# Side-chain replacements in a minibinder against a DUF169 domain-containing protein

The target is a DUF169 domain-containing protein from Methanomicrobia.

Target sequence: MANYAEMSSKLKTLLGLKGSPVAVRLIKERSEIPAGTPELKEKLRHCEMVQKARGGDVFYATREQHACAGGAGALGIMETPEKIKSGEFYFGLGRFKTLESAKKTMDAVPRTNKQFIASLYAPLEKAGFKPDAIVIIGNPKQLLKIAQSNIYEKGGRNIVSFSGIQSVCADAVAQVYNTGEMNASFGCDGSRKNAKIADDELVVGIPEAKLESLVEALEKISK

Starting minibinder sequence: MSELFEGLSPADRAARRRFISDIRADLEAGSEPIPLFTEEALDYLSENRGITSRAELAEWVDEVE

A model of the two together, with the target as the first chain:
């Protein structure tokens, strides 16, 4: 717990981040929510909740506060609506040549396939909980340093997966939850517009289990 | 017919028409707040086609049919 404040400080300083890394936890039972944590008092999309926490806020959201059904569905807080799962929504928007190609894309969207009652958010330095994922919004140079840190010990290649559909929710949280591996994404139209992700910003999700070694590696390559 | 329907198989055309019909139904119902799917459609269309209001969305729906 105290380790997160130190790790957040190092991440912010060594990367030059404009805002905090965001701790996200998917909650099965109310007892997992730290005492005194406020319930979000407005409807926001998951990507907006990430930006709110990036700015300093600590809160949790139930299905009643989740404004993005695709996002809440990927996280396991709602059932993913059939029109999203079938591909009809994104095909209807003209994003795909055929319904089949839209459905293929939606079948590949990372989903936790668990049932959670809430999502919990904090800037990493204020996290009184063990996150499932740490979400960082940053520019390509900052993400390059994160990517180099991720392979510092074992080498090889970074493998990331994204489609431009359902990014901050599916790519940065659900994928990380499912695999225990870092992932990166360009965002999606909805997240970039509604969460005000700047044109030069990208998104990365980091599993908690790899956070300490990643921060240590970042220190080594930053000398 | 707009370019959204060109070259589609009969099944794909029907699916896209259902999507457009669902948007129209949501707009005609006048619900506050706008249903999530119609709000998501507006988000996409605003970013990619410059549609930023219910009135503009209704005009777009009429044009693509």
């Amino acid at each position: 717990m105290a380790n997160y404040a130190e790790m957040s400080s190092k991440l912010k300083t060594l990367l030059g981040l404009k805002g905090s890394p965001v701790a996200v936890r998917l909650i099965k039972e109310r007892s997992e929510i730290p005492a005194g944590t406020p319930e979000l008092k407005e409807k926001l999309r998951h990507c907006e909740m990430v930006q709110k926490a990036r700015g300093g806020d600590v809160f949790y959201a139930t299905r009643e506060q989740h404004a993005c059904a695709g996002g809440a569905g990927a996280l396991g807080i709602m059932e993913t609506p059939e029109k999203i799962k079938s591909g009809e929504f994104y095909f209807g928007l003209g994003r795909f040549k055929t319904l089949e190609s839209a459905k293929k894309t939606m079948d590949a969207v990372p989903r936790t396939n668990k049932q959670f009652i809430a999502s919990l958010y904090a800037p990493l330095e204020k996290a009184g909980f063990k996150p499932d994922a740490i979400v960082i919004i940053g520019n390509p140079k900052q993400l390059l340093k994160i990517a180099q840190s991720n392979i510092y010990e074992k080498g090889g290649r970074n493998i990331v997966s994204f489609s431009g559909i359902q990014s901050v929710c599916a790519d940065a949280v659900a994928q990380v939850y499912n695999t225990g591996e870092m992932n990166a994404s360009f965002g999606c139209d909805g997240s970039r517009k509604n969460a005000k992700i700047a044109d030069d910003e990208l998104v990365v999700g980091i599993p908690e289990a790899k956070l300490e070694s990643l921060v240590e590696a970042l220190e080594k390559i930053s000398k | 017919m707009s370019e959204l329907f060109e070259g589609l198989s009969p099944a794909d055309r029907a699916a896209r028409r259902r999507f457009i019909s669902d948007i129209r139904a949501d707009l005609e119902a006048g619900s506050e707040p706008i249903p999530l799917f119609t709000e998501e459609a507006l988000d996409y269309l605003s970013e990619n086609r410059g549609i930023t209001s219910r009135a503009e969305l209704a005009e777009w729906v009429d044009e693509v049919e």

All structures and binding outcomes described here are computed predictions, not experimental measurements.

## Phe37Ala and Glu39Pro

The variant carrying Phe37Ala and Glu39Pro, both in the binder's second helix, ranks about level with the starting design, which remains the parent sequence. The starting design cannot be placed reliably on the target, so it offers no contacts for comparison. In the variant, Ala37 finds no consistent partner, and Pro39 only grazes target Arg45, Ala67 and Cys68.

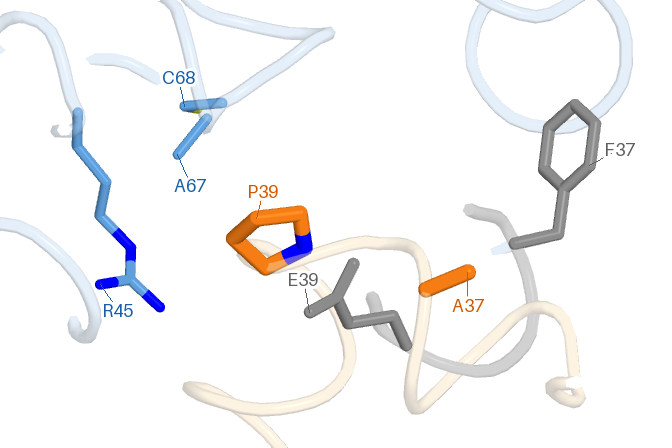
Phe37Ala and Glu39Pro, with the old binder overlaid on the new pose, old side chains in gray, new ones in orange, and target Arg45, Ala67 and Cys68 in blue. Throughout, dashed lines are the polar contacts of just the one model drawn; the text follows the consensus of the predictions, so the two can differ.

## Asp43Glu and Ser46Arg

Combining Asp43Glu and Ser46Arg in the second helix leaves predicted binding essentially unchanged. Lengthening an acidic side chain and adding a basic one does not settle how the binder docks, and neither replacement is kept.

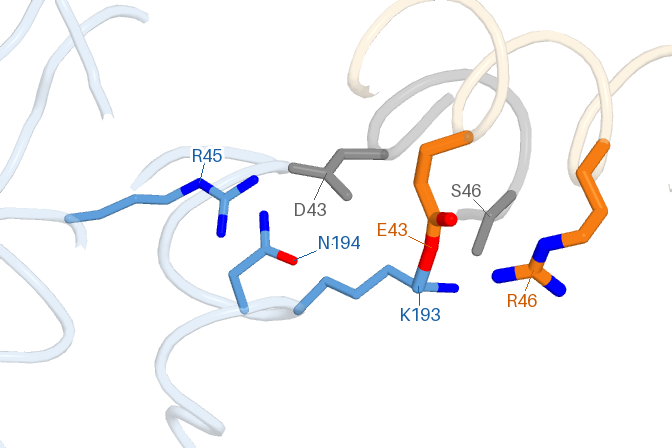
Asp43Glu and Ser46Arg, with target Arg45, Lys193 and Asn194.

## Leu36Arg

Leu36Arg, in the binder loop before the second helix, makes no appreciable difference to the ranking. The binding mode is as uncertain with a long, charged side chain as with a hydrophobic one, and the parent sequence stands.

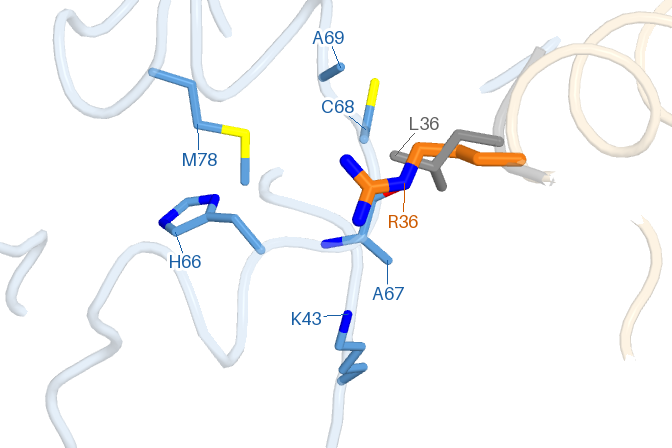
Leu36Arg, with target Lys43, His66, Ala67, Cys68, Ala69 and Met78.

## Phe37Ser and Glu47Val

With Phe37Ser and Glu47Val in its second helix, the variant ranks alongside the parent sequence. Giving up an aromatic ring and a negative charge still yields no well-defined complex, so both replacements are dropped.

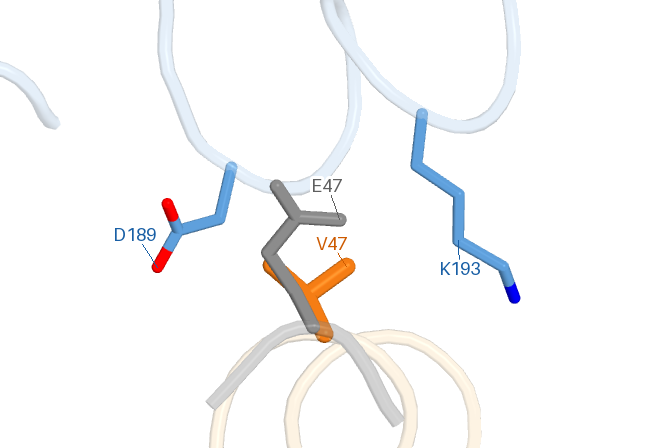
Glu47Val, with target Asp189 and Lys193.

## Leu36Ser and Thr38Val

Together, Leu36Ser in the binder loop and Thr38Val in the second helix are predicted to improve binding greatly, and this variant becomes the parent sequence. The binder now adopts a defined pose, yet Ser36 only brushes target Ala67 and Val38 has no persistent contact.

These contacts do not explain the gain. An effect on the shape of the junction between loop and helix is possible, but neither replacement can be credited alone. The neutral result for Leu36Arg suggests that simply removing the leucine is insufficient.

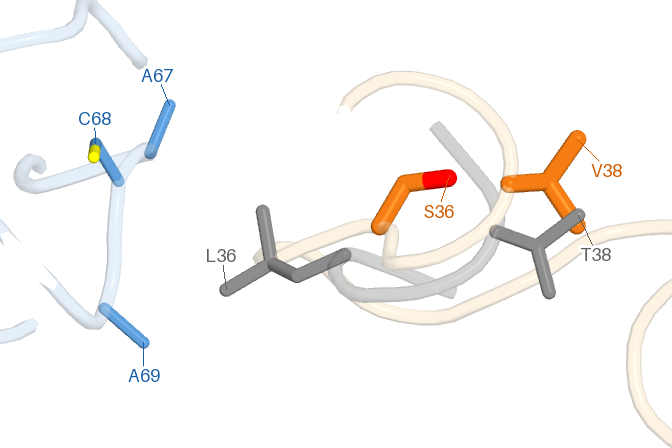
Leu36Ser and Thr38Val, with target Ala67, Cys68 and Ala69.

## Leu4Tyr

The Leu4Tyr variant, altered in the binder's N-terminal loop, ranks higher and is carried forward. Leucine makes only glancing contact with target Gly92, whereas tyrosine rests against it and hydrogen-bonds to its backbone. Glycine leaves its main chain accessible, which probably suits a flat ring with a far-reaching hydroxyl group.

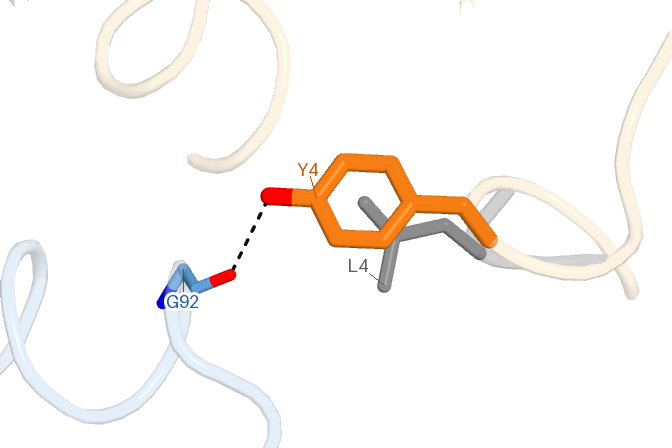
Leu4Tyr, with target Gly92.

## Leu8Met and Tyr44Leu

Pairing Leu8Met in the N-terminal loop with Tyr44Leu in the second helix is predicted to impair binding severely, and neither is retained. Binder Met8 lies against target Phe91, as leucine does. Binder Tyr44 contacts target Leu93 and Arg95, while Leu44 contacts Tyr90 and Leu93 and forms a backbone hydrogen bond with Arg95.

Nearby, binder Asp43 and Glu47 lose their respective contacts with target Gly190 and Asp189, although binder Ala15 gains one with target Leu99. The losses point to poorer seating of the second helix without tyrosine, but this variant does not separate the two replacements.

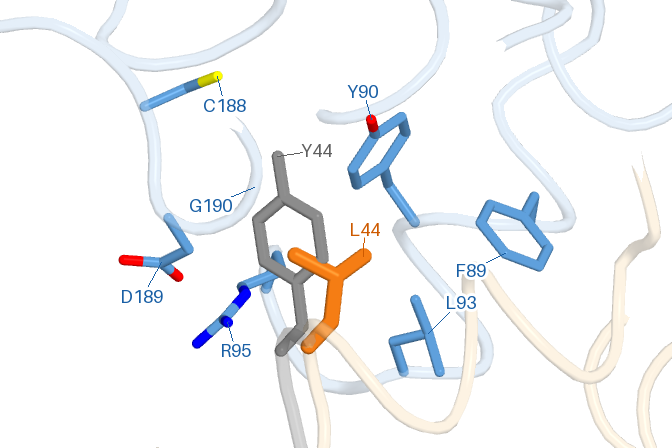
Tyr44Leu, with target residues including Tyr90, Leu93, Arg95, Asp189 and Gly190.

## Glu32Asp

Predicted binding is about the same after Glu32Asp, in the loop preceding the second helix, and the replacement is not adopted. Glutamate has no lasting target contact, and the shorter aspartate just reaches target Lys43. Binder Phe37 also picks up a contact with target Ala69, but these additions appear to count for little.

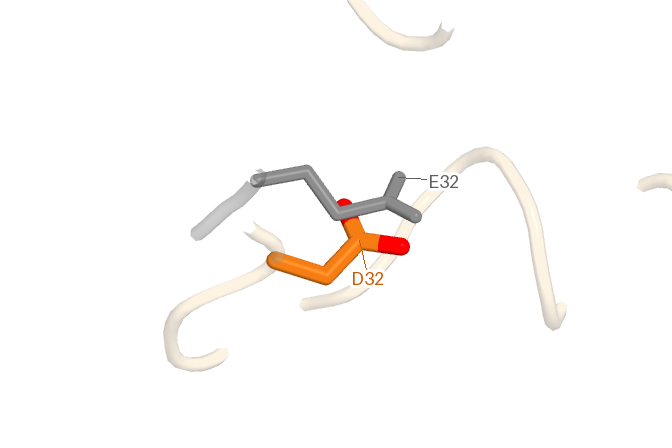
Glu32Asp, with no target residue near enough to be shown.

## Asn48Ser and Glu59Ala

Asn48Ser in the second helix and Glu59Ala in the third are jointly predicted to improve binding, and both enter the parent sequence. Binder Asn48 has no stable partner, while Ser48 lightly touches target Leu93. Binder position 59 makes no consistent contact before or after. So small a change in contacts does not account for the result. Alanine may favor the helical fold, but the individual contributions are unresolved.

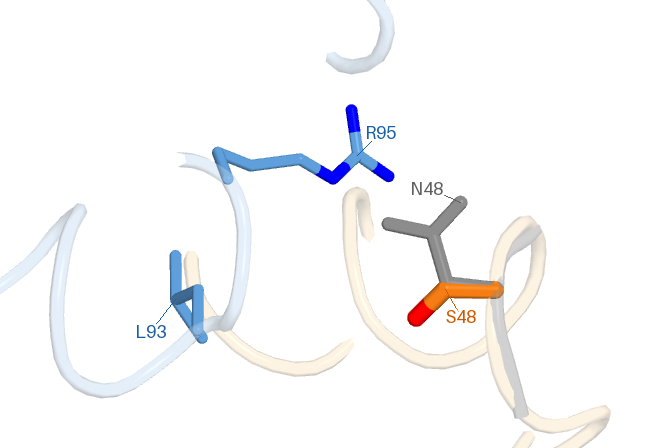
Asn48Ser, with target Leu93 and Arg95.

## Ala58Leu

Ala58Leu, in the binder's third helix, ranks on a par with the parent sequence and is set aside. Neither residue engages the target consistently, so the added hydrophobic surface apparently has nothing to offer the interface.

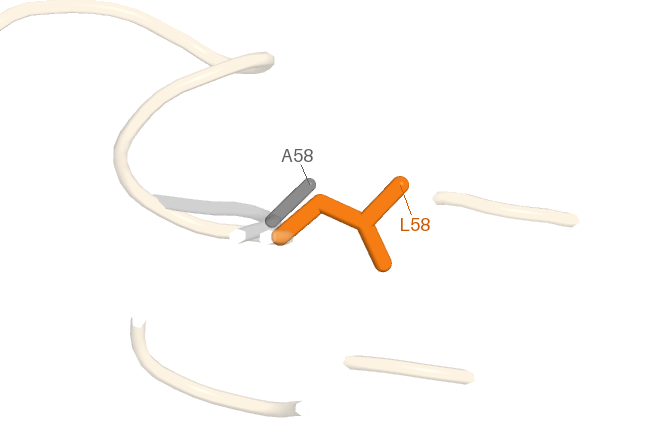
Ala58Leu, with no target residue within drawing range.

## Asp12Tyr

In the binder's first helix, Asp12Tyr is predicted to impair binding, so aspartate stays. Asp12 sits against target Phe91 and Thr98 and hydrogen-bonds to the backbone of Leu99. Tyrosine extends this packing to target Leu99 and Glu100, but exchanges the backbone bond for a hydrogen bond to Glu100. Binder Leu8 also loses contact with target Phe91.

A compact carboxylate is well suited to accepting a hydrogen bond from a backbone amide. That fit, and the room it leaves for neighboring residues, may matter more than tyrosine's broader footprint.

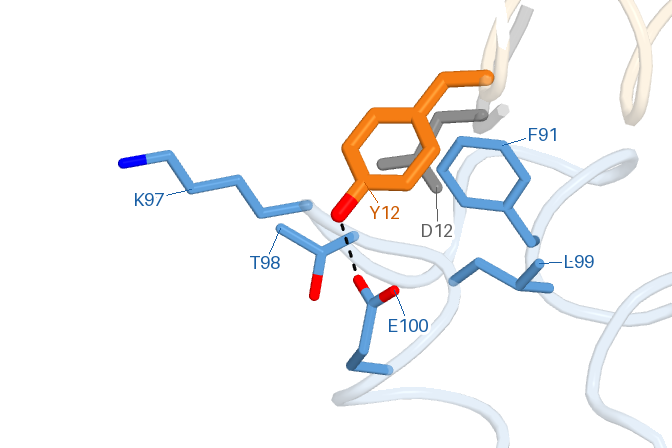
Asp12Tyr, with target Phe91, Lys97, Thr98, Leu99 and Glu100.

## Leu45Val

Shortening a second-helix side chain through Leu45Val gives a variant that ranks lower and is discarded. Leucine packs against target Leu93, which valine scarcely reaches, and binder Glu47 loses its contact with target Asp189. Hydrophobic character alone seems insufficient without leucine's length, and valine's lower helix propensity may also contribute.

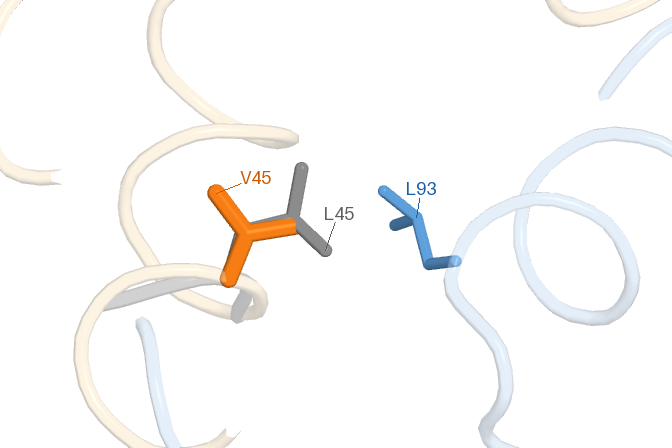
Leu45Val, with target Leu93.

## Tyr4His

Tyr4His, in the N-terminal loop, ranks lower than the parent sequence, which keeps its tyrosine. Histidine only skims target Gly92 and lacks the hydrogen bond to its backbone. The salt bridge between binder Asp22 and target Lys83 also disappears. Since both leucine and histidine rank below tyrosine, this position probably needs reach as well as a hydrogen-bond donor.

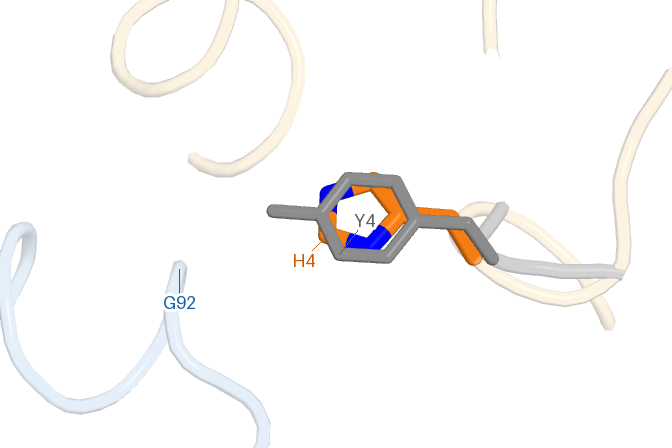
Tyr4His, with target Gly92.

## Asp22Trp and Pro35Trp

Introducing Asp22Trp in the first helix and Pro35Trp in the following loop is predicted to impair binding, and the parent sequence is unchanged. Binder Trp22 lies against target Lys83 and Glu88 but cannot reproduce aspartate's salt bridge to Lys83. Binder Pro35 nestles against target Ala67, Cys68, Ala69 and Met78, whereas Trp35 keeps Cys68 and Ala69 and trades the others for Pro81.

Binder Pro33 and Ile34 gain backbone hydrogen bonds with target Lys43, but Ile34 stops packing against it, and binder Glu40 loses its hydrogen bond to target Tyr90. The missing charge, a loop rearranged by the bulky ring, or both could be responsible.

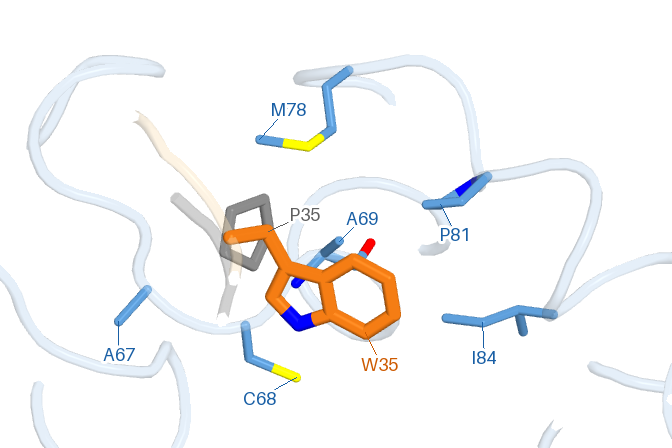
Pro35Trp, with target Ala67, Cys68, Ala69, Met78, Pro81 and Ile84.

## Tyr44Lys

The variant with Tyr44Lys in its second helix ranks far lower and is not kept. In the current parent sequence, Tyr44 fits against target Tyr90, Leu93, Arg95 and Asp189. Lysine retains the packing with Tyr90 and Leu93 and forms a backbone hydrogen bond with Arg95, but does not engage Asp189 despite its complementary charge. Binder Glu40 loses its hydrogen bond to target Tyr90, and binder Asp43 separates from target Gly190.

This single replacement isolates the importance of position 44 and suggests that Tyr44Leu drives the earlier decline seen with Leu8Met. Neither leucine nor lysine appears to support the neighboring contacts as tyrosine's broad, rigid side chain does.

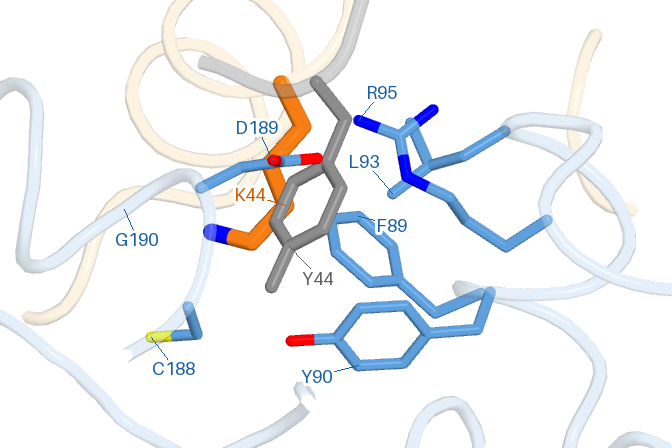
Tyr44Lys, with target residues including Tyr90, Leu93, Arg95, Asp189 and Gly190.

## Final design and predicted preferences

The best design carries Leu4Tyr, Leu36Ser, Thr38Val, Asn48Ser and Glu59Ala. It ranks far higher than the starting design, and its interface is modelled with confidence.

Final sequence: MSEYFEGLSPADRAARRRFISDIRADLEAGSEPIPSFVEEALDYLSESRGITSRAELAAWVDEVE

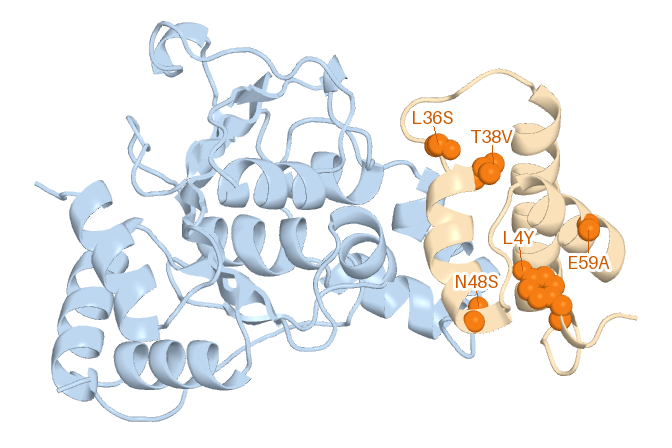
The final complex, with the target in pale blue, the binder in pale orange and side chains that differ from the start as orange spheres.

The predictions favor a binder that covers the largely hydrophobic target segment from Phe89 to Leu93. Single replacements support tyrosine at binder position 44 most strongly. They also favor leucine at 45 to reach target Leu93, and tyrosine at 4 and aspartate at 12 to bond with the target backbone at Gly92 and Leu99, respectively. Binder Ser36 with Val38, and Ser48 with Ala59, are favored as pairs despite little direct contact.

Other preferences rest mainly on the modelled structure. Binder Leu8, Ala15 and Arg16 surround target Phe91, while the nonpolar binder residues Phe19, Phe37 and Ala41 meet target Phe89, and binder Pro35 fits against target Ala67 to Ala69 and Met78. Binder Glu40 hydrogen-bonds to target Tyr90. Complementary charges pair binder Arg18, Asp22 and Asp43 with target Glu88, Lys83 and Lys193, respectively.

The predictions disfavor leucine or lysine at binder position 44 (leucine being tested only in a pair), shorter side chains at 4 or 45, tyrosine at 12, and tryptophans at 22 and 35 together. Added bulk is favored where it supplies a well-placed hydrogen bond, but not where it displaces an existing backbone bond or salt bridge.